The starting design is a nanobody directed at an AraC family ligand binding domain-containing protein from Betaproteobacteria. Structures and binding changes alike come from a computational model, and none is measured.

Target: MFEHPGEFVTFRPAPFLPGVELYTARLIEHAFSAHVHEGFSVGVIASGVERFRYRGSGHIADPATLVLLNPDEPHTGEAAAEGGWRYHMVYLQPAAMSAIAGPQVYFPQATIKDAALAQALSSAFIRMWQADEPLAAQTALTDAILGIAERHGRHARRV

Starting design: QVQLVESGGGSVQAGGSLRLSCAASGNVSRLVAMGWFRQGPGKEREGVASIVLFLNLPYYTDSVKGRFTISQDNAKNTIYLQMNSLKPEDTAMYFCAGVVGRFRPSASPEQYDYWGRGTQVTVSS

Folding the sequences together gives this model.
């Protein structure tokens, strides 16, 4: 059988945030090959350490690291240490990112050591996942995404 | 809400190859994973392969590892099963299935929310 205890992938849409999706996963022995998304991936490592390839470079992400991937760019993912890794990923369509942080956001660096914003994103993600009070959770998530885009993002020139 | 339509089944000699397709339509944006199950004569339905769509991450049952490959074409909402080095014991009705919400790698059919009608694969000696 292909039973793999402890591995999972969970997906849910963000309530009241069109074009925003939440993924949480735990991977231990499996790795994913290069693939692309039409939206932004804004993520944080919940436990363990990830190794990945992006734009021809290797990256390491731990719980103090933000993972910031632009639309239409290939990336991989695998455990960098024994015991696997767990992550929380906010996936945003370009229109959803624009509604939160303004037009044509671009992340020049895929991995950023920013423990404060990594913790803020992680906390907001967990609140969205467990929400008894979805409006407050939604505000915390949009505030975290805006803060990340303001500190680490850029805006492309209008054409 | 989600419709799954398999194709590509047929008869082949042992050692041959077949490629199955499963096209998903309807509210496909909620799918976290898709996979293939099979049911042979007088047997229970068993998991063959699954793929986590967002991650392009495949899982296989041990008896097909190295012989079968699951893949996807996101633009067409379609998964494939390339079956090589076919054996008579691979003879079965093959079903496409889809999961919304949460996927745990498992042969268990109970987690799958949507099912196709199946396509027959027959491997002769």
């Amino acid at each position: 059988m292909f039973e793999h205890p402890g591995e999972f992938v969970t997906f849910r849409p963000a309530p009241f945030l069109p074009g925003v999706e939440l993924y949480t996963a735990r991977l231990i022995e499996h790795a994913f090959s290069a693939h692309v998304h039409e939206g932004f991936s804004v993520g944080v490592i919940a436990s363990g350490v990830e190794r990945f390839r992006y734009r021809g470079s290797g990256h390491i992400a731990d719980p103090a690291t933000l993972v910031l991937l632009n639309p239409d760019e290939p990336h991989t993912g695998e455990a960098a240490a024994e015991g696997g890794w767990r992550y929380h990923m906010v996936y945003l369509q370009p229109a959803a990112m624009s509604a939160i942080a303004g037009p044509q956001v671009y992340f020049p660096q895929a991995t950023i050591k920013d423990a404060a914003l990594a913790q803020a994103l992680s906390s907001a993600f967990i609140r969205m996942w467990q929400a008894d009070e979805p409006l407050a959770a939604q505000t915390a998530l949009t505030d975290a995404i805006l803060g990340i885009a303001e500190r680490h993002g850029r805006h492309a020139r209008r054409v | 809400q989600v419709q799954l339509v398999e194709s590509g089944g047929g008869s082949v000699q042992a050692g041959g190859s077949l490629r199955l397709s499963c096209a998903a339509s309807g509210n496909v944006s909620r799918l976290v994973a898709m996979g293939w199950f099979r049911q042979g004569p007088g047997k229970e339905r068993e998991g063959v392969a699954s793929i986590v769509l967002f991650l392009n991450l495949p899982y296989y049952t041990d008896s097909v590892k190295g012989r079968f490959t699951i893949s996807q074409d996101n633009a067409k909402n379609t998964i494939y099963l390339q079956m090589n080095s076919l054996k008579p014991e691979d003879t079965a009705m093959y079903f496409c299935a889809g999961v919304v919400g949460r996927f745990r790698p498992s042969a268990s059919p109970e987690q799958y929310d949507y099912w196709g009608r199946g396509t027959q694969v027959t491997v002769s000696s």

Numbering is sequential along each chain. The nanobody's CDR3 runs beside a target strand, where G101 and F103 form backbone hydrogen bonds with target F11 and V9. In CDR2, F54 sits against target Y23, H37 and Y91, L55 and L57 cover target F32, and Y59 hydrogen-bonds to target E7. Each design mutates the best nanobody so far, called the reference.

## Design 1

The F54L variant's predicted affinity sinks below the reference. Leucine still reaches target Y23 and H37 but loses Y91, so it may fit this aromatic pocket less well.

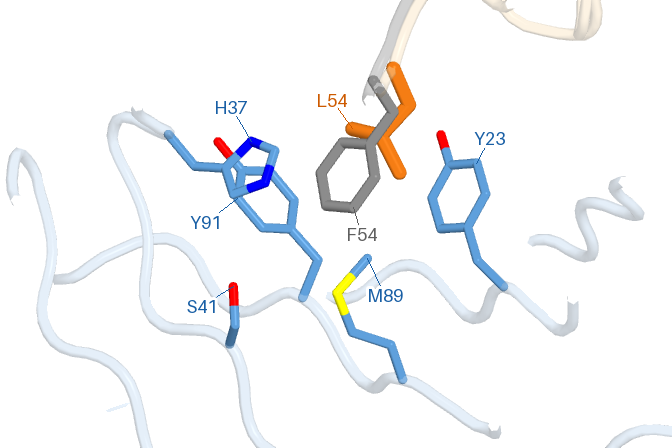
F54L near target Y23, H37 and Y91, with the old side chain gray, the new one orange and target residues blue. Only one of the repeated predictions is pictured each time, with dashes for its possible hydrogen bonds; the discussion ignores those that don't recur across predictions.

## Design 2

With S29T/R30G/L57K/F103Y, modelled affinity is higher. In CDR1, T29 rests more fully against target F11, while position 30 stays peripheral. K57 keeps leucine's contacts with target L27 and F32, and adds a salt bridge to target E7 and a hydrogen bond to the target H30 backbone. Y103 retains the strand pairing. Lysine's greasy stem and charged tip plausibly suit this mixed surface, but the credit cannot be divided here. This design becomes the reference.

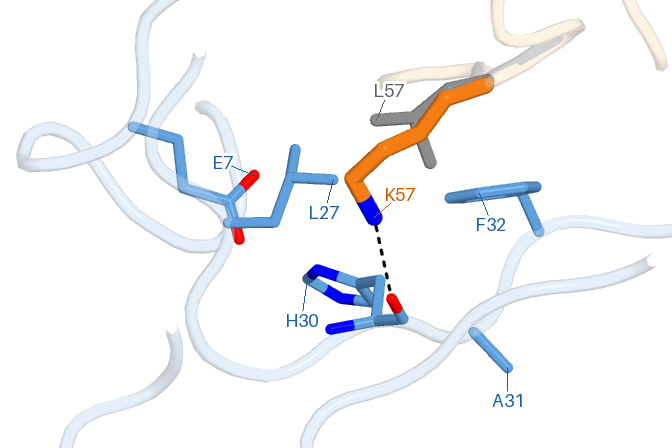
L57K beside target E7, L27, H30 and F32.

## Design 3

T29S/F54L/Y103R/R104Y brings a large predicted affinity loss. The model finds no reliable pose, so new contacts are unknown. The set repeats the unfavorable F54L and removes an aromatic ring from the CDR3 stretch paired with target V9; either could contribute.

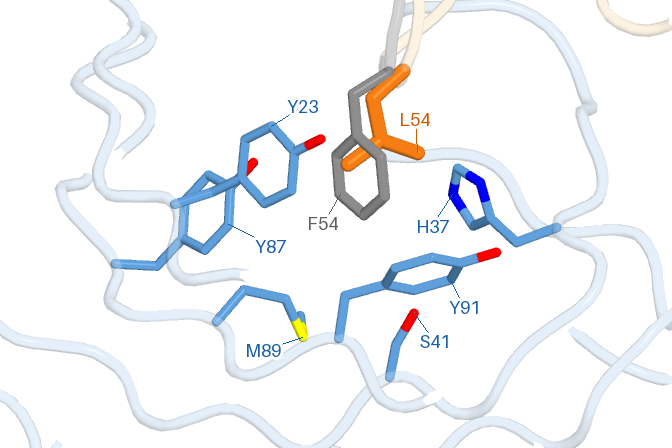
F54L near target Y23, H37 and Y91, overlaid on the reference pose.

## Design 4

The F54V variant's computed affinity rises above the reference. Valine keeps target Y23 and Y91 but gives up H37, M89 and the backbone hydrogen bonds to target H35 and H37. The contacts do not explain the gain, and neither does smaller size alone, given leucine's result. Valine's branching near the backbone may suit the loop. This design is the new reference.

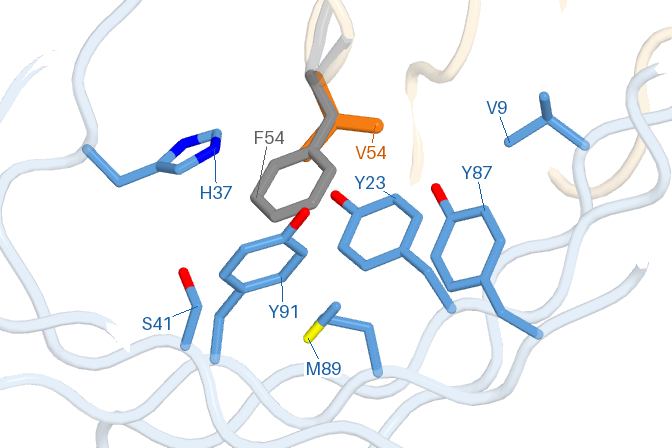
F54V among target Y23, H37, M89 and Y91.

## Design 5

For V32L/G101V/P105W/A107M, expected affinity is far lower, and placement is uncertain. All these side chains grow, at sites already touching target F11, H4, E7 or F2. Crowding is a plausible cause.

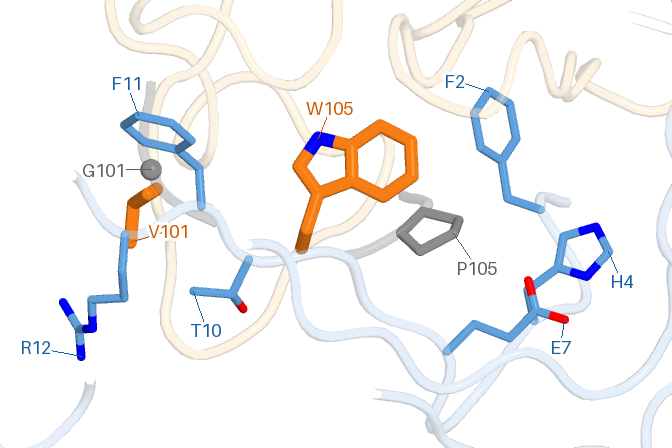
P105W and G101V near target H4, E7 and F11, overlaid on the reference pose.

## Design 6

Y59N/G101R/P105D/A107G causes a steep predicted loss, with no dependable pose. It strips side chains that lie against target F2 and H4, and may put an acid close to target E7. No single mutation can be blamed.

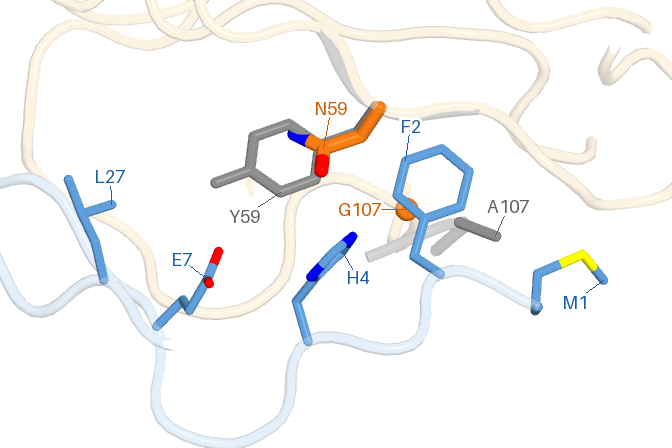
Y59N and A107G near target F2, H4 and E7, overlaid on the reference pose.

## Design 7

The N56D/R102N/Y103E/P105D variant's predicted affinity falls far below the reference, and the model cannot settle on a pose. R102's long side chain, which lies along target F8 and T10, is gone, and the added acids may be repelled by target E7.

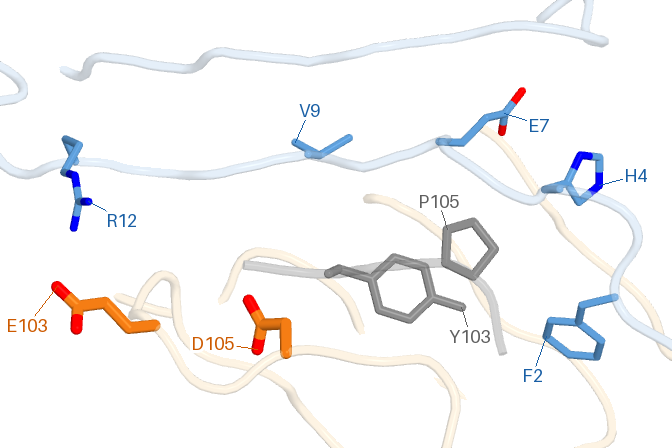
Y103E and P105D near target H4, E7 and V9, overlaid on the reference pose.

## Design 8

With N56S, modelled affinity is about the same. Serine touches target H35 just as asparagine does, suggesting that the amide is dispensable. The reference keeps N56.

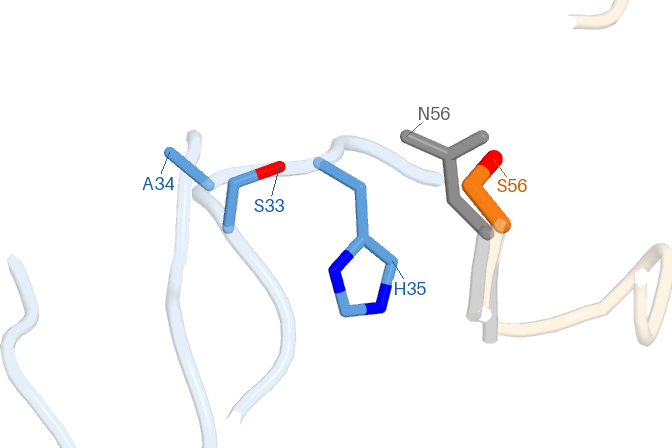
N56S beside target S33, A34 and H35.

## Design 9

G30F/K57Q/Y59R/R104L gives a large computed affinity loss and no trustworthy pose. Positions 30 and 104 only graze the target, so suspicion falls more on K57, which now contacts only target L27, and Y59, whose ring meets target F2 and H4.

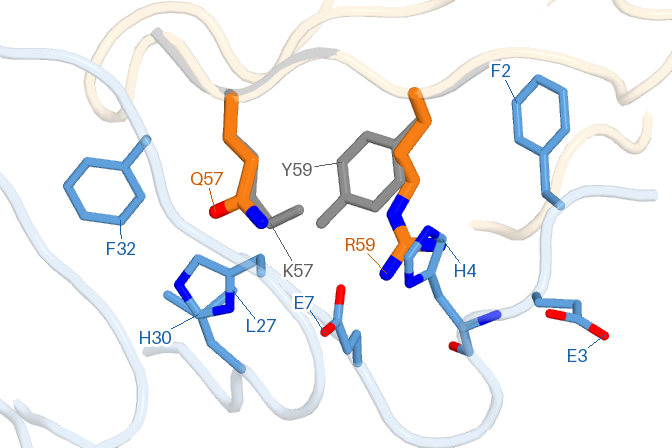
Y59R and K57Q near target F2, H4, E7 and L27, overlaid on the reference pose.

## Design 10

The K57S/Y59G/G101S/S106L variant's expected affinity drops far below the reference, leaving its position unresolved. Shortening both CDR2 side chains probably uncovers target L27, F2 and H4, though the CDR3 mutations may also matter.

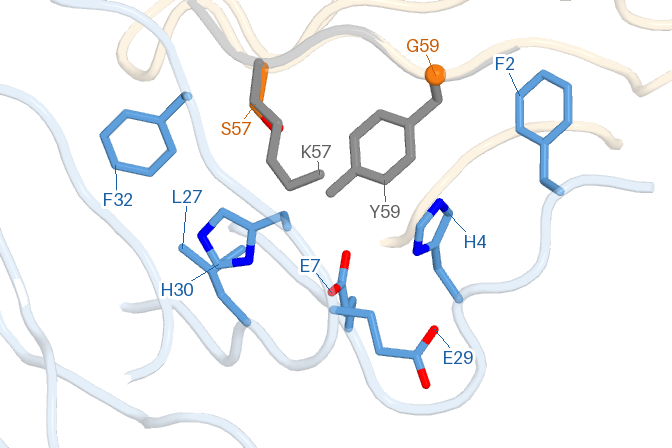
K57S and Y59G near target F2, H4 and L27, overlaid on the reference pose.

## Design 11

For S50T/Y59E/G101D/R102L, predicted affinity is much lower, without a credible pose. Glutamate replaces a hydrogen-bond donor to target E7 with a like charge, and the CDR3 mutations alter the stretch beside target F8 to F11. Either could destabilize the interface.

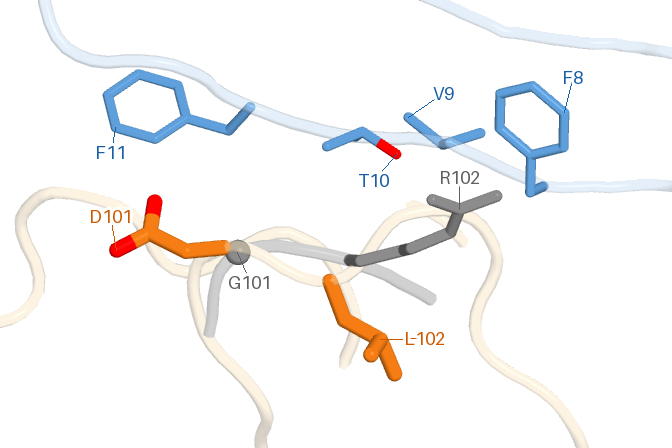
R102L and G101D along target F8 to F11, overlaid on the reference pose.

## Design 12

Y103L brings a large modelled affinity loss and an uncertain pose. Y103's hydrogen bond to target V9 uses its backbone, which leucine shares, so that contact does not explain the result. Since phenylalanine also supports the pairing, an aromatic ring may help hold CDR3 in shape.

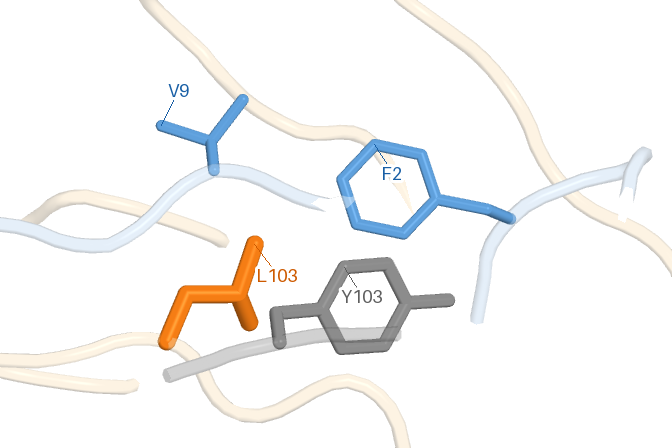
Y103L near target F2 and V9.

## Design 13

The G30S/L55H/K57L/Y103F variant's computed affinity slips below the reference. H55 gains a hydrogen bond to target Y87 but leaves L27, and L57 shifts to target H30 and F32. S30 stays marginal and F103 keeps the strand pairing, while T29 and N56 lose their target contacts. The new hydrogen bond apparently does not offset the other changes.

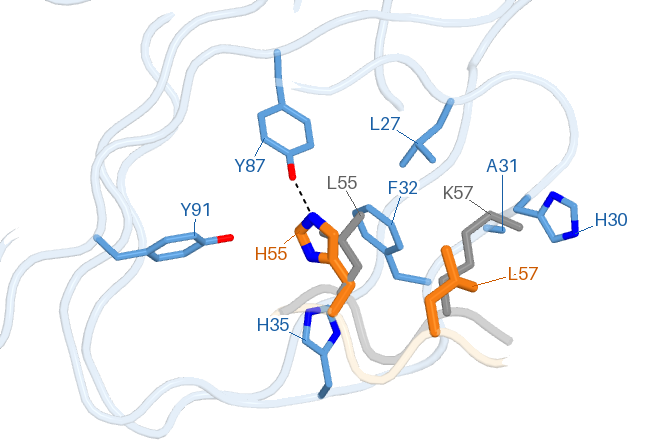
L55H and K57L near target L27, H30, F32 and Y87.

## Design 14

With K57L alone, predicted affinity is lower. Leucine adds target H30 and F32 to lysine's L27 contact, although the neighboring L55 loses L27. Broader contact at 57 therefore does not help. Lysine's charge may suit nearby target E7, even though the reference no longer shows the salt bridge.

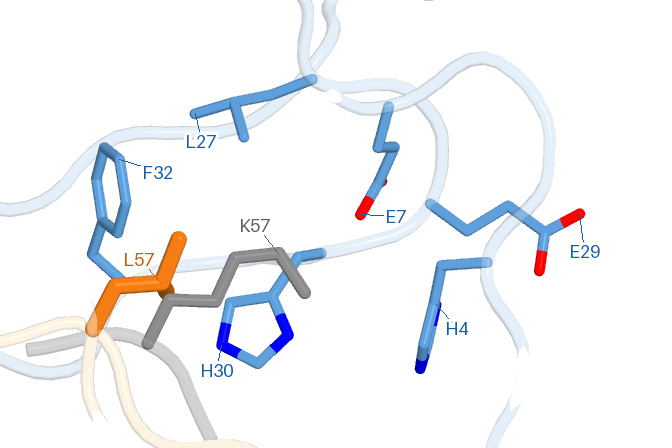
K57L among target E7, L27, H30 and F32.

## Design 15

Y59R produces a large expected affinity loss, and the model cannot place the binder reliably. Arginine could in principle pair with target E7, but lacks the aromatic ring that sits against target F2 and H4. Tyrosine's combination of ring and hydroxyl seems to matter, which may also account for the earlier designs mutated here.

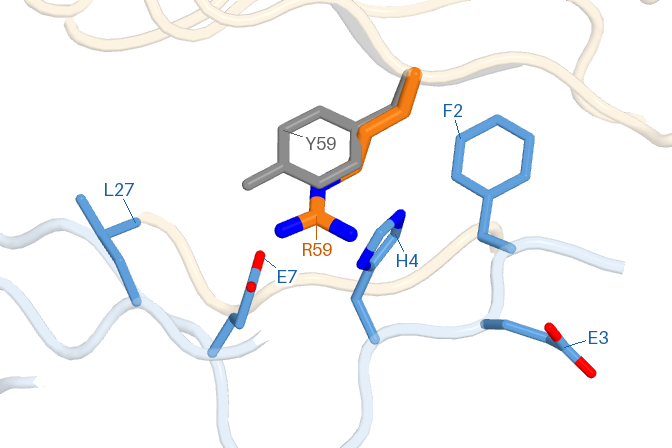
Y59R near target F2, H4 and E7, overlaid on the reference pose.

## Design 16

The L55V/Y103F/R104K/S106I variant's modelled affinity sinks far below the reference, with no convincing pose. Valine may be too short to reach target L27 and F32, or isoleucine too bulky beside target F2. Even conservative-looking mutations can be costly together.

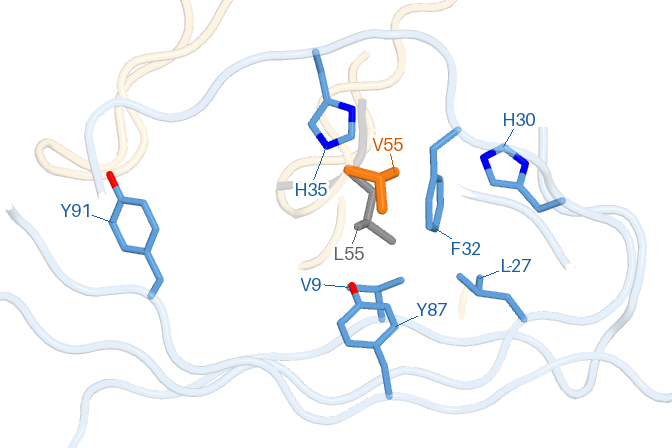
L55V near target L27, F32 and Y87.

## Design 17

For V54F/K57L/G101Q/Y103F, computed affinity is far lower. F54 regains target H37 and M89, L57 spreads onto target H30 and F32, and Q101 and F103 keep their backbone bonds. T29 loses target F11, and L55 loses target L27. The set undoes substitutions favored at 54 and 57, so glutamine's share is unknown.

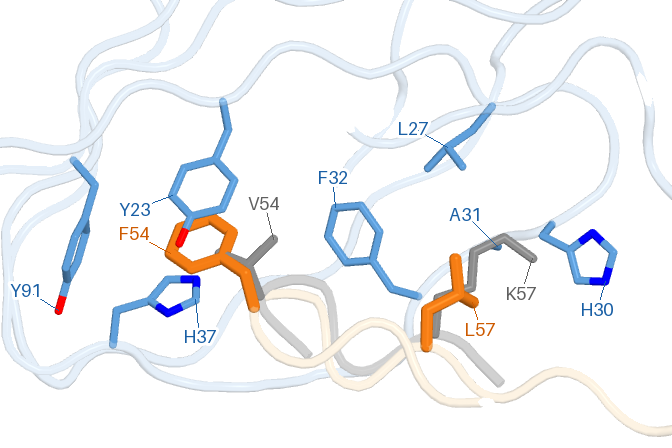
V54F and K57L near target Y23, L27, F32, H37 and Y91.

## Design 18

G30A/S50D/P105A/S106Y leads to a large predicted affinity loss and no well-defined pose. It removes the proline against target H4 and E7, which may stiffen CDR3, and puts charge and bulk near target F2. These effects cannot be separated.

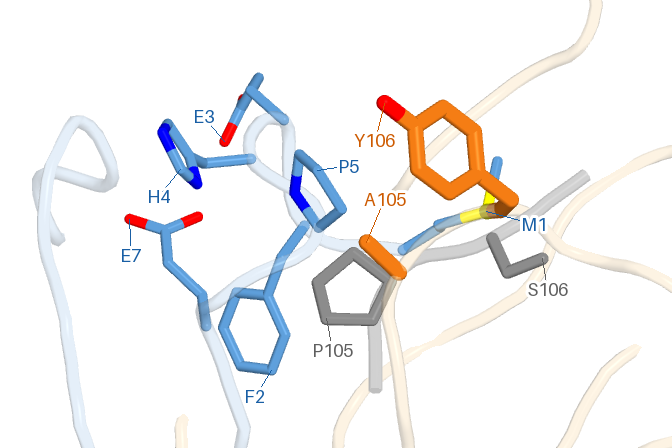
P105A and S106Y near target F2, H4 and E7.

## What the predictions favor

Design 4 is best overall, carrying S29T/R30G/F54V/L57K/F103Y. Its predicted binding is far better than the start's, with moderate confidence in the interface.

Final design: QVQLVESGGGSVQAGGSLRLSCAASGNVTGLVAMGWFRQGPGKEREGVASIVLVLNKPYYTDSVKGRFTISQDNAKNTIYLQMNSLKPEDTAMYFCAGVVGRYRPSASPEQYDYWGRGTQVTVSS

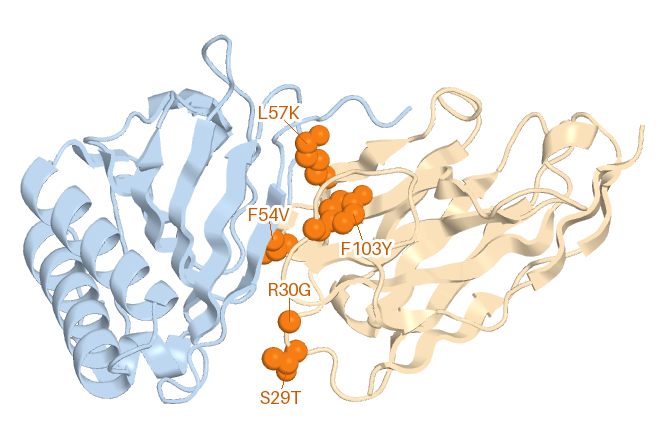
The final complex, with the target pale blue, the binder pale orange and side chains differing from the start as orange spheres.

The predictions favor a binder that pairs its CDR3 backbone with target V9 and F11 and covers the adjoining aromatic surface with CDR2. The clearest preferences are tyrosine at 59 for target F2, H4 and E7, an aromatic residue rather than leucine at 103, compact valine at 54 against target Y23 and Y91, and lysine over leucine at 57 beside target L27. Position 56 accepts asparagine or serine.

L55, G101, R102 and P105 also carry the interface and are sensible to keep, though they are changed only in combinations. Avoid replacing Y59, putting leucine at 54 or 103, and adding several bulky or acidic side chains to CDR3 at once. Extra contacts alone are a poor guide to predicted affinity on this target.